# Editing an antibody against an archaeal SUI1 homolog

The surface this antibody covers is a patchwork of charged helices and short loops, with a few hydrophobic side chains among them. It belongs to a homolog of the translation factor SUI1 from a Candidatus Aenigmatarchaeota archaeon. The binder is an Fv, made of heavy-chain (HC) and light-chain (LC) variable domains.

Target sequence: MAEKIGVCPTCGLPLDICTCKVIEREARKIKIYTTTRKFGKPVTLIEGIDDRSVKPVLKNLKQKLACGGSYKDNKIELQGNHTQKAKEILIKLGFDKEMIEEG

Starting design: VH: EVQLQQSGVELVRAGSSVKMSCKASGYFVAIYATNWVKQRPGQGLEWIGYNDPYYGKTTYNEKFKGKTTLTVDKSSNTAYMQLRSLTSEDSAVYFCARGSSPGTNNILDYWGQGTTLTVSS VL: DIQMTQIPSSLSASLGDRVSISCRASQDIGIALNWYQQKPDGTIKLLIYFAEALQSGVPSRFSGSGSGTDYSLTISNLEQEDIATYFCQQTADDASTFGGGTKLEIK

This is the structural model for those sequences.
């Protein structure tokens, strides 16, 4: 019995060579992690928030966390170590907990 | 291009069940939540629930628990909603809609055209 | 459950007008508020998400504002194609709810 190779609903290529499913899965995820800047200062980075929603989301985060922040290189950057609290704020905004990965 | 194509008009007897389809193109149904929304004639929108097959999560509006079953067939890239024990109160248009990314499972960025269900006695 | 109260239930305005539709949540939902347009033929599309983010392909004459419990959708320079019913939706809970809708007509 010949095995049927399905086609990608996005690009039309055979599923065994297409990467669209992996790319779409990763694009759905939100990543939050802490890293260090100059002089050992911690910052919290958030990836996966789309460009159009960044203004309201960043404003809400800065207000709730009482911290500075900016958006560059497709990442929200918050001053300080806020990984857990930022995750809690995003969940309260309606993001699914399972969508958010902590680094 | 993202599209959701729903099954056509359904005319069914009271007491029976119906299963509606929502075929997705332009994305994988297995990765996104599919939401279902009820609209009775001349009335507003009522959220039924969503199925998120990626996380294995189904959430129902409490009003529709026991009434509905939400499923996905990954091989055909199609979501389904089954309604059981139909009454005239179930006569409505039913929409499927995709939960967005990076939004929540129930920010609905693309909608199907709706399936009209008429329940007869 | 979070209740969404939408005012007015219907609205009549002239071409070129500016109108606003309000939506109130029974509790603080932050920015987890979206707006949808349902055309007379029954088709539905997303207009605004996270209270003020404009969905791709939506004309800039649509804007959203608000946070906490009070929100508005503003349509400037009304056009004939804006004849529709508009719904707000909260997504702060896993079990989302819609407002009752606002039917907009052009007189």
């Amino acid at each position: 019995m010949a095995e049927k190779i399905g086609v990608c609903p996005t690009c039309g290529l055979p599923l065994d060579i297409c990467t669209c499913k992996v790319i779409e899965r990763e694009a759905r995820k939100i990543k939050i992690y802490t890293t260090t800047r100059k002089f050992g200062k911690p910052v919290t980075l958030i990836e996966g928030i789309d460009d159009r929603s960044v203004k309201p989301v960043l404003k809400n985060l800065k207000q709730k966390l009482a911290c500075g922040g900016s958006y560059k290189d497709n990442k929200i950057e918050l001053q300080g170590n806020h990984t857990q609290k930022a995750k809690e704020i995003l969940i309260k905004l309606g993001f699914d907990k399972e969508m958010i990965e902590e680094g | 291009e993202v599209q959701l194509q729903q099954s056509g008009v359904e005319l069914v007897r009271a007491g029976s069940s119906v299963k509606m389809s929502c075929k997705a193109s332009g994305y994988f149904v297995a990765i996104y939540a599919t939401n279902w929304v009820k609209q009775r004639p001349g009335q507003g929108l009522e959220w039924i629930g969503y199925n998120d097959p990626y996380y294995g999560k189904t959430t129902y509006n409490e009003k529709f628990k026991g009434k509905t079953t939400l499923t996905v067939d990954k091989s055909s890239n199609t979501a389904y909603m089954q309604l059981r024990s139909l009454t005239s109160e179930d006569s409505a248009v039913y929409f499927c809609a995709r939960g967005s990314s990076p939004g929540t499972n129930n920010i609905l960025d693309y909608w199907g055209q709706g399936t009209t269900l008429t329940v007869s006695s | 459950d979070i209740q969404m109260t939408q005012i007015p239930s219907s609205l009549s305005a002239s071409l070129g007008d500016r109108v606003s539709i309000s939506c109130r949540a029974s509790q603080d939902i932050g920015i987890a508020l979206n707006w949808y347009q349902q055309k007379p033929d029954g088709t539905i599309k997303l207009l605004i998400y996270f209270a003020e983010a404009l969905q791709s392909g939506v004309p800039s004459r649509f804007s959203g504002s608000g946070s906490g419990t009070d929100y508005s959708l503003t349509i400037s320079n009304l056009e004939q194609e804006d004849i529709a019913t508009y719904f707000c939706q909260q997504t702060a809970d896993d079990a989302s709810t819609f407002g009752g809708g606002t039917k907009l007509e052009i007189k």

Every structure and outcome here is computed, so treat each as an educated guess that no experiment has checked. Numbering is sequential along each chain. Binder residues carry HC or LC, and unprefixed residues are the target's. Each trial edits the running best, initially the starting design.

## The light chain and the helix around P56

Problem (trial 1): LC F50, in CDR-L2, rests against the target's S53, P56, V57 and F95. If we change F to L at position 50, should we expect the binder to improve?

Solution: No, expect a steep decline. The variant has no reliable predicted placement on the target. Leucine is hydrophobic too, but probably cannot span this patch as a flat ring does.

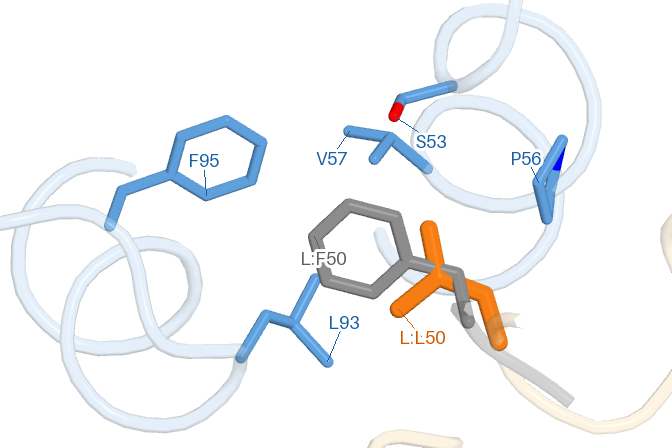
LC F to L at position 50, with the old side chain gray, the new one orange, and target S53, P56, V57, L93 and F95 blue. The close-ups each come from a single predicted structure, whose polar contacts are dashed; some don't hold up in repeat predictions, and the text doesn't count them.

Problem (trial 2): Pair that same LC edit with I to R at HC position 31, where the CDR-H1 isoleucine touches K21, E24 and R25. Plainly, does this help or harm predicted binding?

Solution: It harms. Again no dependable complex emerges. Losing the ring is enough to do that, so we learn little about the arginine.

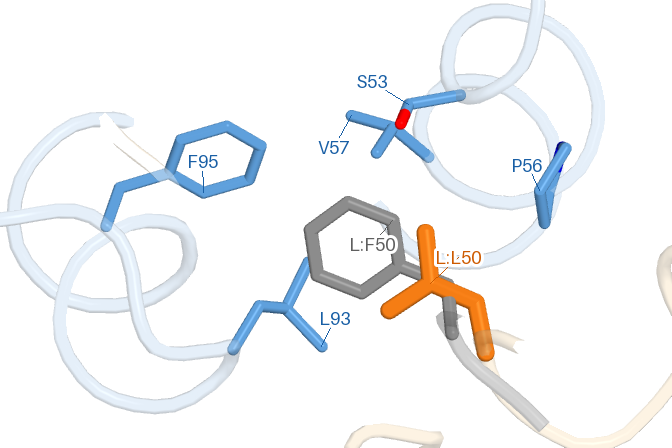
LC F to L at position 50, beside target S53, P56, V57, L93 and F95.

Problem (trial 3): LC E52, in CDR-L2, leans on P56. True or false: E to L at position 52 changes predicted binding very little.

Solution: False; modelled binding deteriorates. The leucine finds no lasting contact. Glutamate may simply suit this lysine-rich helix better.

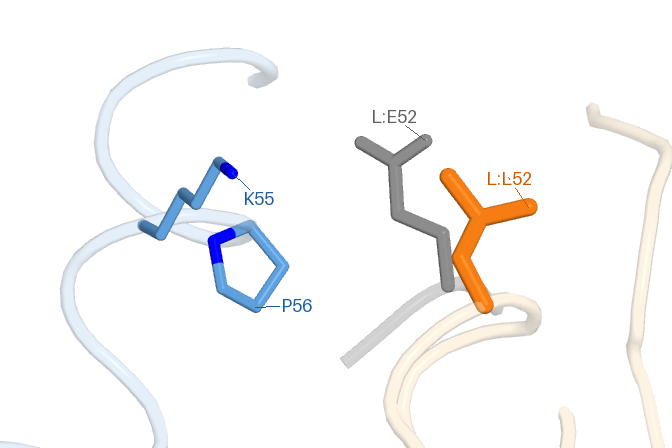
LC E to L at position 52, near target K55 and P56.

Problem (trial 4): Its neighbor LC A53 sits against the target's S53. Estimate whether A to R at position 53 improves, impairs or maintains binding.

Solution: It is predicted to impair binding badly, leaving the docking uncertain. A long, positive side chain plausibly crowds a helix that already carries R52 and K55.

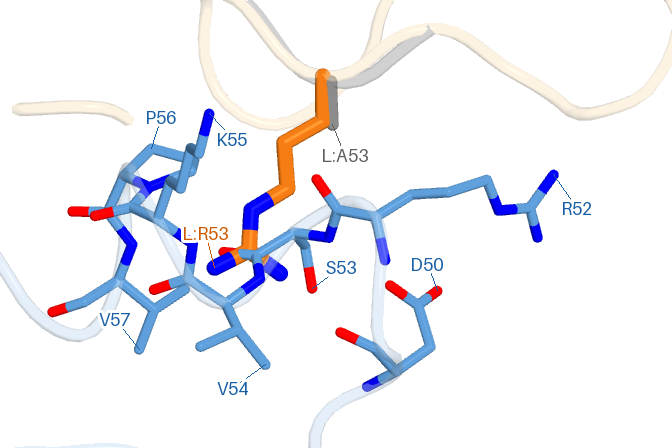
LC A to R at position 53, laid onto the earlier design's pose beside target D50 and R52 through V57.

Problem (trial 5): Return to LC F50 and its contacts with S53, P56, V57 and F95. With F to S at position 50, is the binder predicted to hold on more tightly?

Solution: Seemingly not; its modelled grip loosens greatly, and no trustworthy arrangement appears. Small, polar serine presumably leaves the hydrophobic patch uncovered.

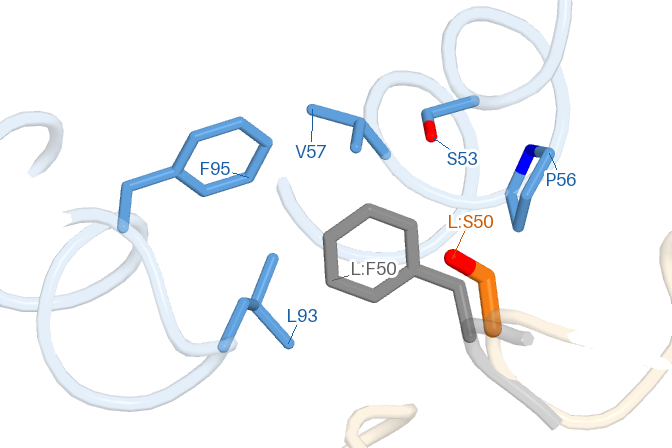
LC F to S at position 50, beside target S53, P56, V57, L93 and F95.

## The helix around E24 and the light-chain flanks

Problem (trial 6): HC I31 touches K21, E24 and R25, while framework residue LC Y49 hydrogen-bonds to D50 and lies against R52 and S53. If we introduce I to M at HC position 31 and Y to N at LC position 49, should we expect improvement?

Solution: No, expect no meaningful change. Methionine keeps the same partners and adds a hydrogen bond from its backbone to R28. Asparagine trades the tyrosine's contacts for a hydrogen bond to S53, and LC A53 reaches P56. Gains and losses may cancel, and the pair is not kept.

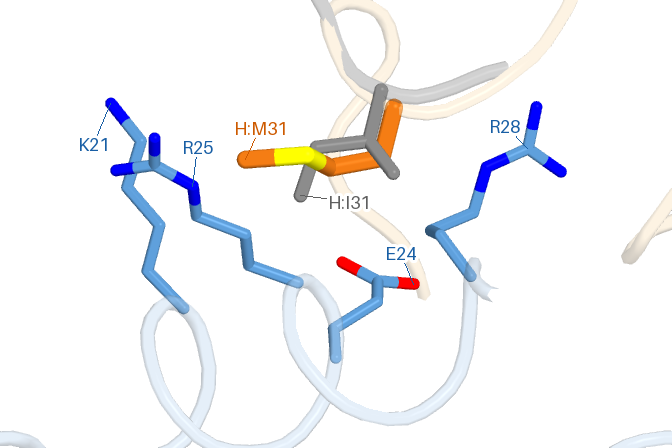
HC I to M at position 31, with target K21, E24, R25 and R28.

Problem (trial 7): Take I to R at HC position 31, facing K21, E24 and R25, with A to D at LC position 92, where the CDR-L3 alanine grazes I91 and K92. Do they help or harm predicted binding?

Solution: They harm it, and the complex no longer models convincingly. Arginine might be repelled by K21 and R25, but neither edit is tested alone.

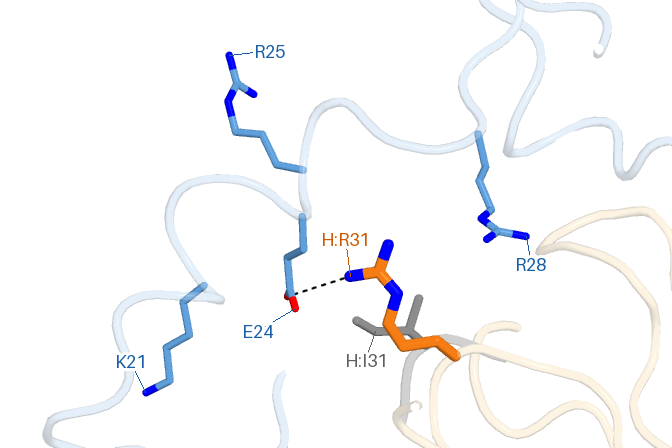
HC I to R at position 31, with target K21, E24, R25 and R28.

## The surface from R28 to F95

Problem (trial 8): HC G103, in CDR-H3, only brushes F95 and M99. True or false: G to D at position 103 barely changes predicted binding.

Solution: False; it deteriorates in the model. Aspartate hydrogen-bonds to the backbone of D50 and touches M99. Those gains may not repay placing one acid near another, or losing glycine's flexibility.

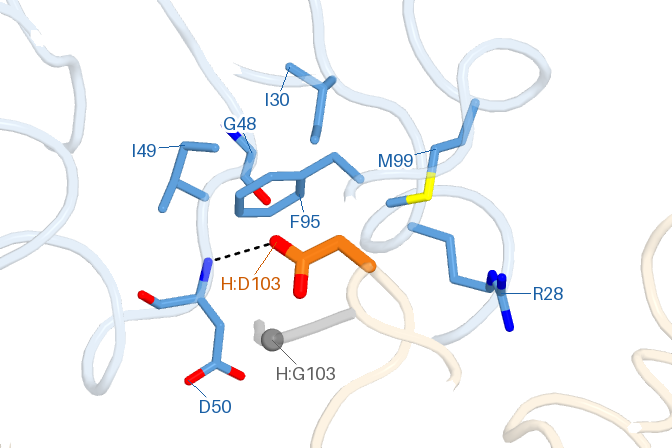
HC G to D at position 103, with the old binder laid onto the new pose near target R28, D50, F95 and M99.

Problem (trial 9): HC A33, in CDR-H1, has no regular partner on the target. Would you estimate that A to L at position 33 improves, impairs or maintains binding?

Solution: The prediction is that it improves, and this becomes the running best. Leucine only skims R28, but HC Y54 and HC Y55 now rest on that arginine, and HC S100 meets R52. HC Y55 leaves M99, and HC N105 loses its hydrogen bond to D96. The added bulk may help settle neighboring side chains around R28.

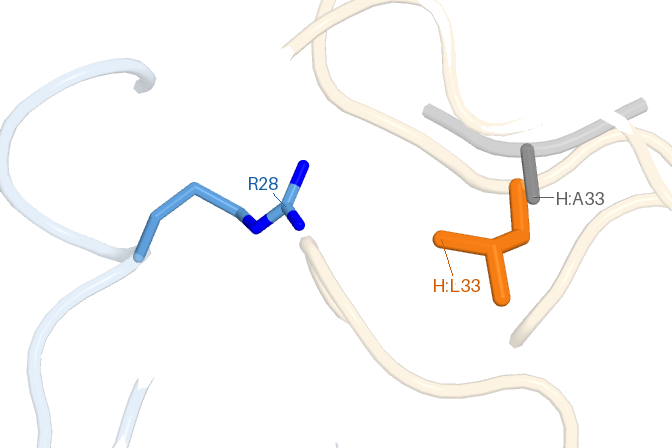
HC A to L at position 33, next to target R28.

Problem (trial 10): In the running best, LC F50 covers S53, P56, V57 and L93. Does F to Y at position 50 tighten the predicted hold?

Solution: Seemingly not; the modelled grip stays similar, and phenylalanine remains. Tyrosine keeps S53 and P56 and hydrogen-bonds to S53, but gives up V57 and L93, while LC Y49 loses a bond to the R52 backbone. Alongside leucine and serine, this suggests the aromatic ring is what matters.

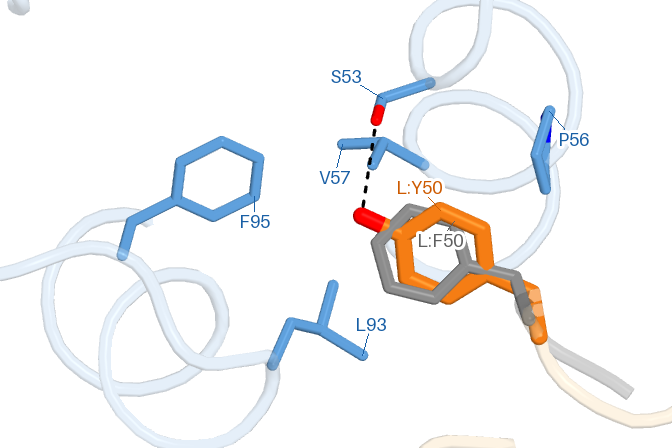
LC F to Y at position 50, beside target S53, P56, V57, L93 and F95.

Problem (trial 11): HC T104, in CDR-H3, presses on F95. Should we expect T to A at position 104 to improve the binder?

Solution: No, expect a large decline. Alanine touches G94 and F95 and forms a backbone-to-backbone hydrogen bond with G94, but the binder shifts. HC F28 leaves P9, and HC Y55 loses its bond to the E98 backbone. Threonine's branched side chain may hold the whole interface in register.

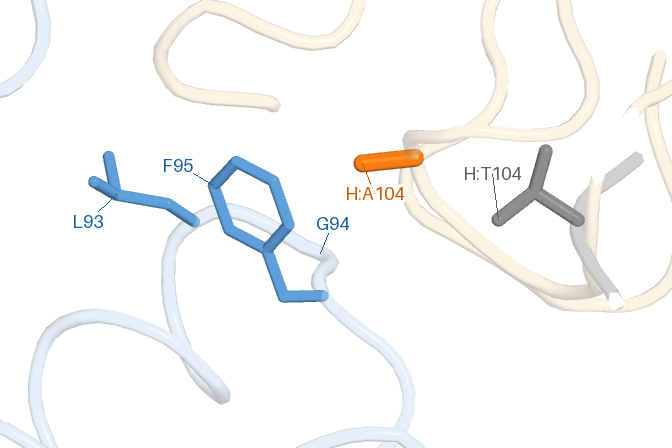
HC T to A at position 104, with the old binder laid onto the new pose by target L93, G94 and F95.

## The rim near P9, T10 and K92

Problem (trial 12): The backbone of HC Y27, in CDR-H1, hydrogen-bonds to T10, and HC N105, in CDR-H3, lightly touches G94. Do Y to T at position 27 and N to D at position 105 help or harm predicted binding?

Solution: They harm it severely, leaving no credible docked structure. Aspartate could be repelled by nearby D96, or threonine could reshape CDR-H1; this trial cannot separate the two.

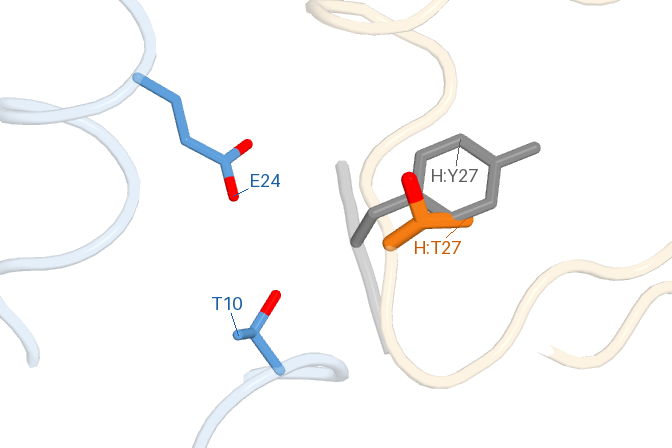
HC Y to T at position 27, laid onto the earlier design's pose near target T10 and E24.

Problem (trial 13): HC G26, in CDR-H1, makes backbone hydrogen bonds with P9 and T10, and HC K57, in CDR-H2, forms a salt bridge with D96. True or false: G to T at position 26 plus K to N at position 57 changes predicted binding very little.

Solution: False; computed binding weakens. Neither new residue keeps a stable contact. HC K23 picks up I5, but HC I31 and HC Y55 lose contacts with R28. Either the lost backbone bonds or the lost charge pair could be responsible.

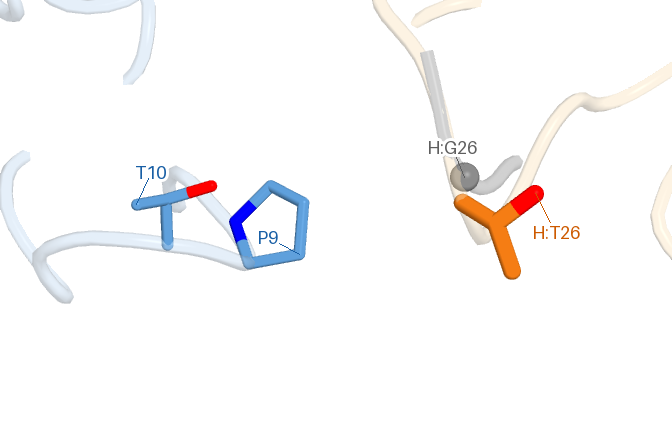
HC G to T at position 26, near target P9 and T10.

Problem (trial 14): LC A92 just reaches K92. Estimate how A to Y at position 92 affects binding.

Solution: It likely impairs modelled binding. Tyrosine lies against K92, but far across the interface HC Y55 comes off R28. The extra bulk might tilt the binder, though the contacts give no clear explanation.

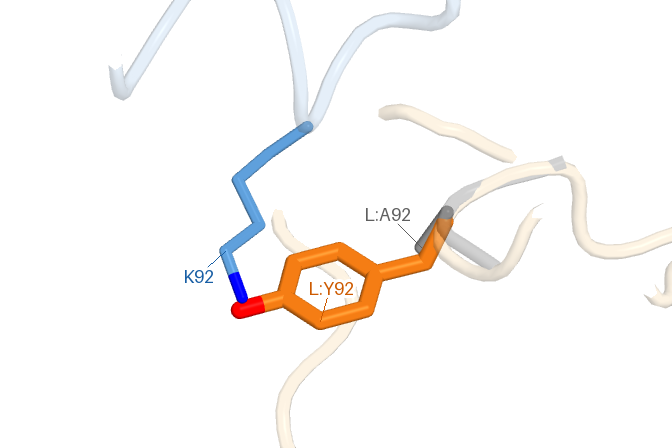
LC A to Y at position 92, against target K92.

## The heavy-chain loops from K21 to M99

Problem (trial 15): HC P102, in CDR-H3, sits on R28. Is the variant with P to D at position 102 predicted to hold on more tightly?

Solution: Seemingly not; its computed grip loosens. Instead of pairing with R28, aspartate lands on D50 and F95, and HC Y55 swaps E98 for M99. An acid probably fits poorly there, and the loop loses proline's rigidity.

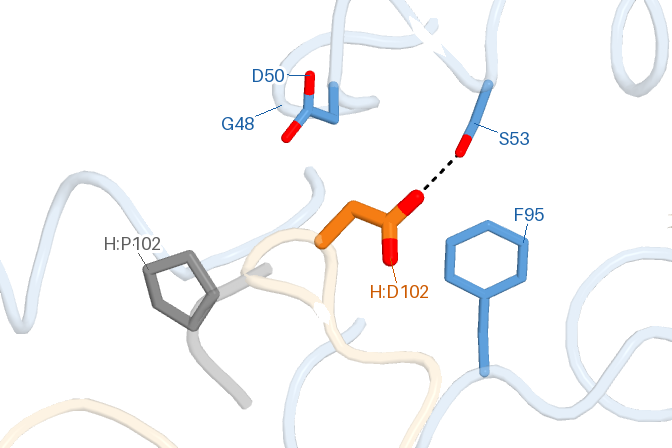
HC P to D at position 102, with the old binder laid onto the new pose by target G48, D50, S53 and F95.

Problem (trial 16): HC F28, in CDR-H1, contacts C8, P9, C20, K21 and E24. HC Y55, in CDR-H2, rests on R28 and E98 and hydrogen-bonds to the E98 backbone. If we introduce F to S at position 28 and Y to L at position 55, should we expect improvement?

Solution: Yes, improvement is expected, and both edits join the running best. Serine makes no lasting contact, while leucine lies on E98 and M99. The binder shifts: HC A30 meets E24, HC I31 meets A27, and the HC S100 backbone bonds to R52, though some contacts with R28 go. Shedding two rings may allow a better seating, but neither edit can take the credit alone.

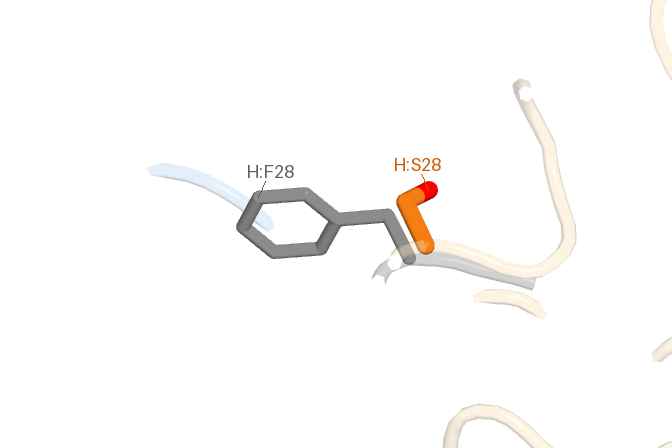
HC F to S at position 28, with the old binder laid onto the new pose and no target residue close enough to draw.

Problem (trial 17): HC D52, in CDR-H2, forms a salt bridge with R28 but sits near the like-charged D96. Does D to Q at position 52 help or harm predicted binding?

Solution: Neither, really, so aspartate stays. Glutamine only grazes M99, and the binder moves, letting HC K57 pair with D96. Removing an attraction and a repulsion together may be an even trade.

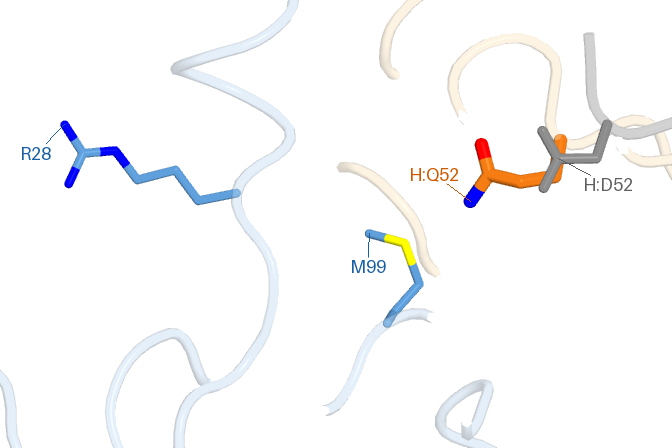
HC D to Q at position 52, near target R28 and M99.

Problem (trial 18): HC N106, in CDR-H3, makes no consistent target contact. True or false: N to R at position 106 changes predicted binding very little.

Solution: False; modelled binding improves, and the edit is kept. Arginine hydrogen-bonds to the backbone of G94, probably because it can reach where asparagine cannot. HC Y54 also gains K21, while HC S100 loses its bond to R52.

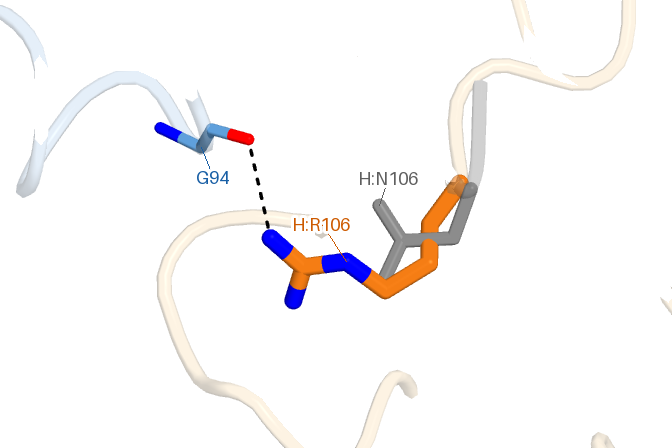
HC N to R at position 106, beside target G94.

## What this target wants

The overall best carries four HC edits: F to S at position 28, A to L at 33, Y to L at 55 and N to R at 106. Its predicted binding is far better than the start's, and its interface is modelled with confidence.

Final design: VH: EVQLQQSGVELVRAGSSVKMSCKASGYSVAIYLTNWVKQRPGQGLEWIGYNDPYLGKTTYNEKFKGKTTLTVDKSSNTAYMQLRSLTSEDSAVYFCARGSSPGTNRILDYWGQGTTLTVSS VL: DIQMTQIPSSLSASLGDRVSISCRASQDIGIALNWYQQKPDGTIKLLIYFAEALQSGVPSRFSGSGSGTDYSLTISNLEQEDIATYFCQQTADDASTFGGGTKLEIK

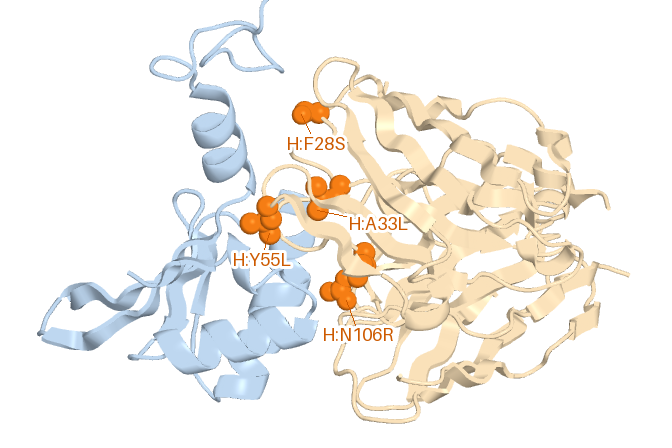
The whole final complex, with the target pale blue, the binder pale orange and the changed side chains as orange spheres.

The predictions favor an aromatic ring at LC 50, over the patch formed by P56, V57, L93 and F95, with small LC A53 nearby and LC E52 pairing with K59. At the loop from G94 to D96, they favor branched HC T104 against F95 and a long hydrogen-bond donor, HC R106, reaching the G94 backbone. Around R28 they favor nonpolar HC L33 and HC P102. HC S28 and HC L55, the latter on E98 and M99, are supported only as a pair.

The modelled alternatives to avoid are a nonaromatic residue at LC 50, leucine at LC 52, bulk at LC 53 or LC 92, alanine at HC 104, and acids at HC 102 or HC 103, close to the target's D50.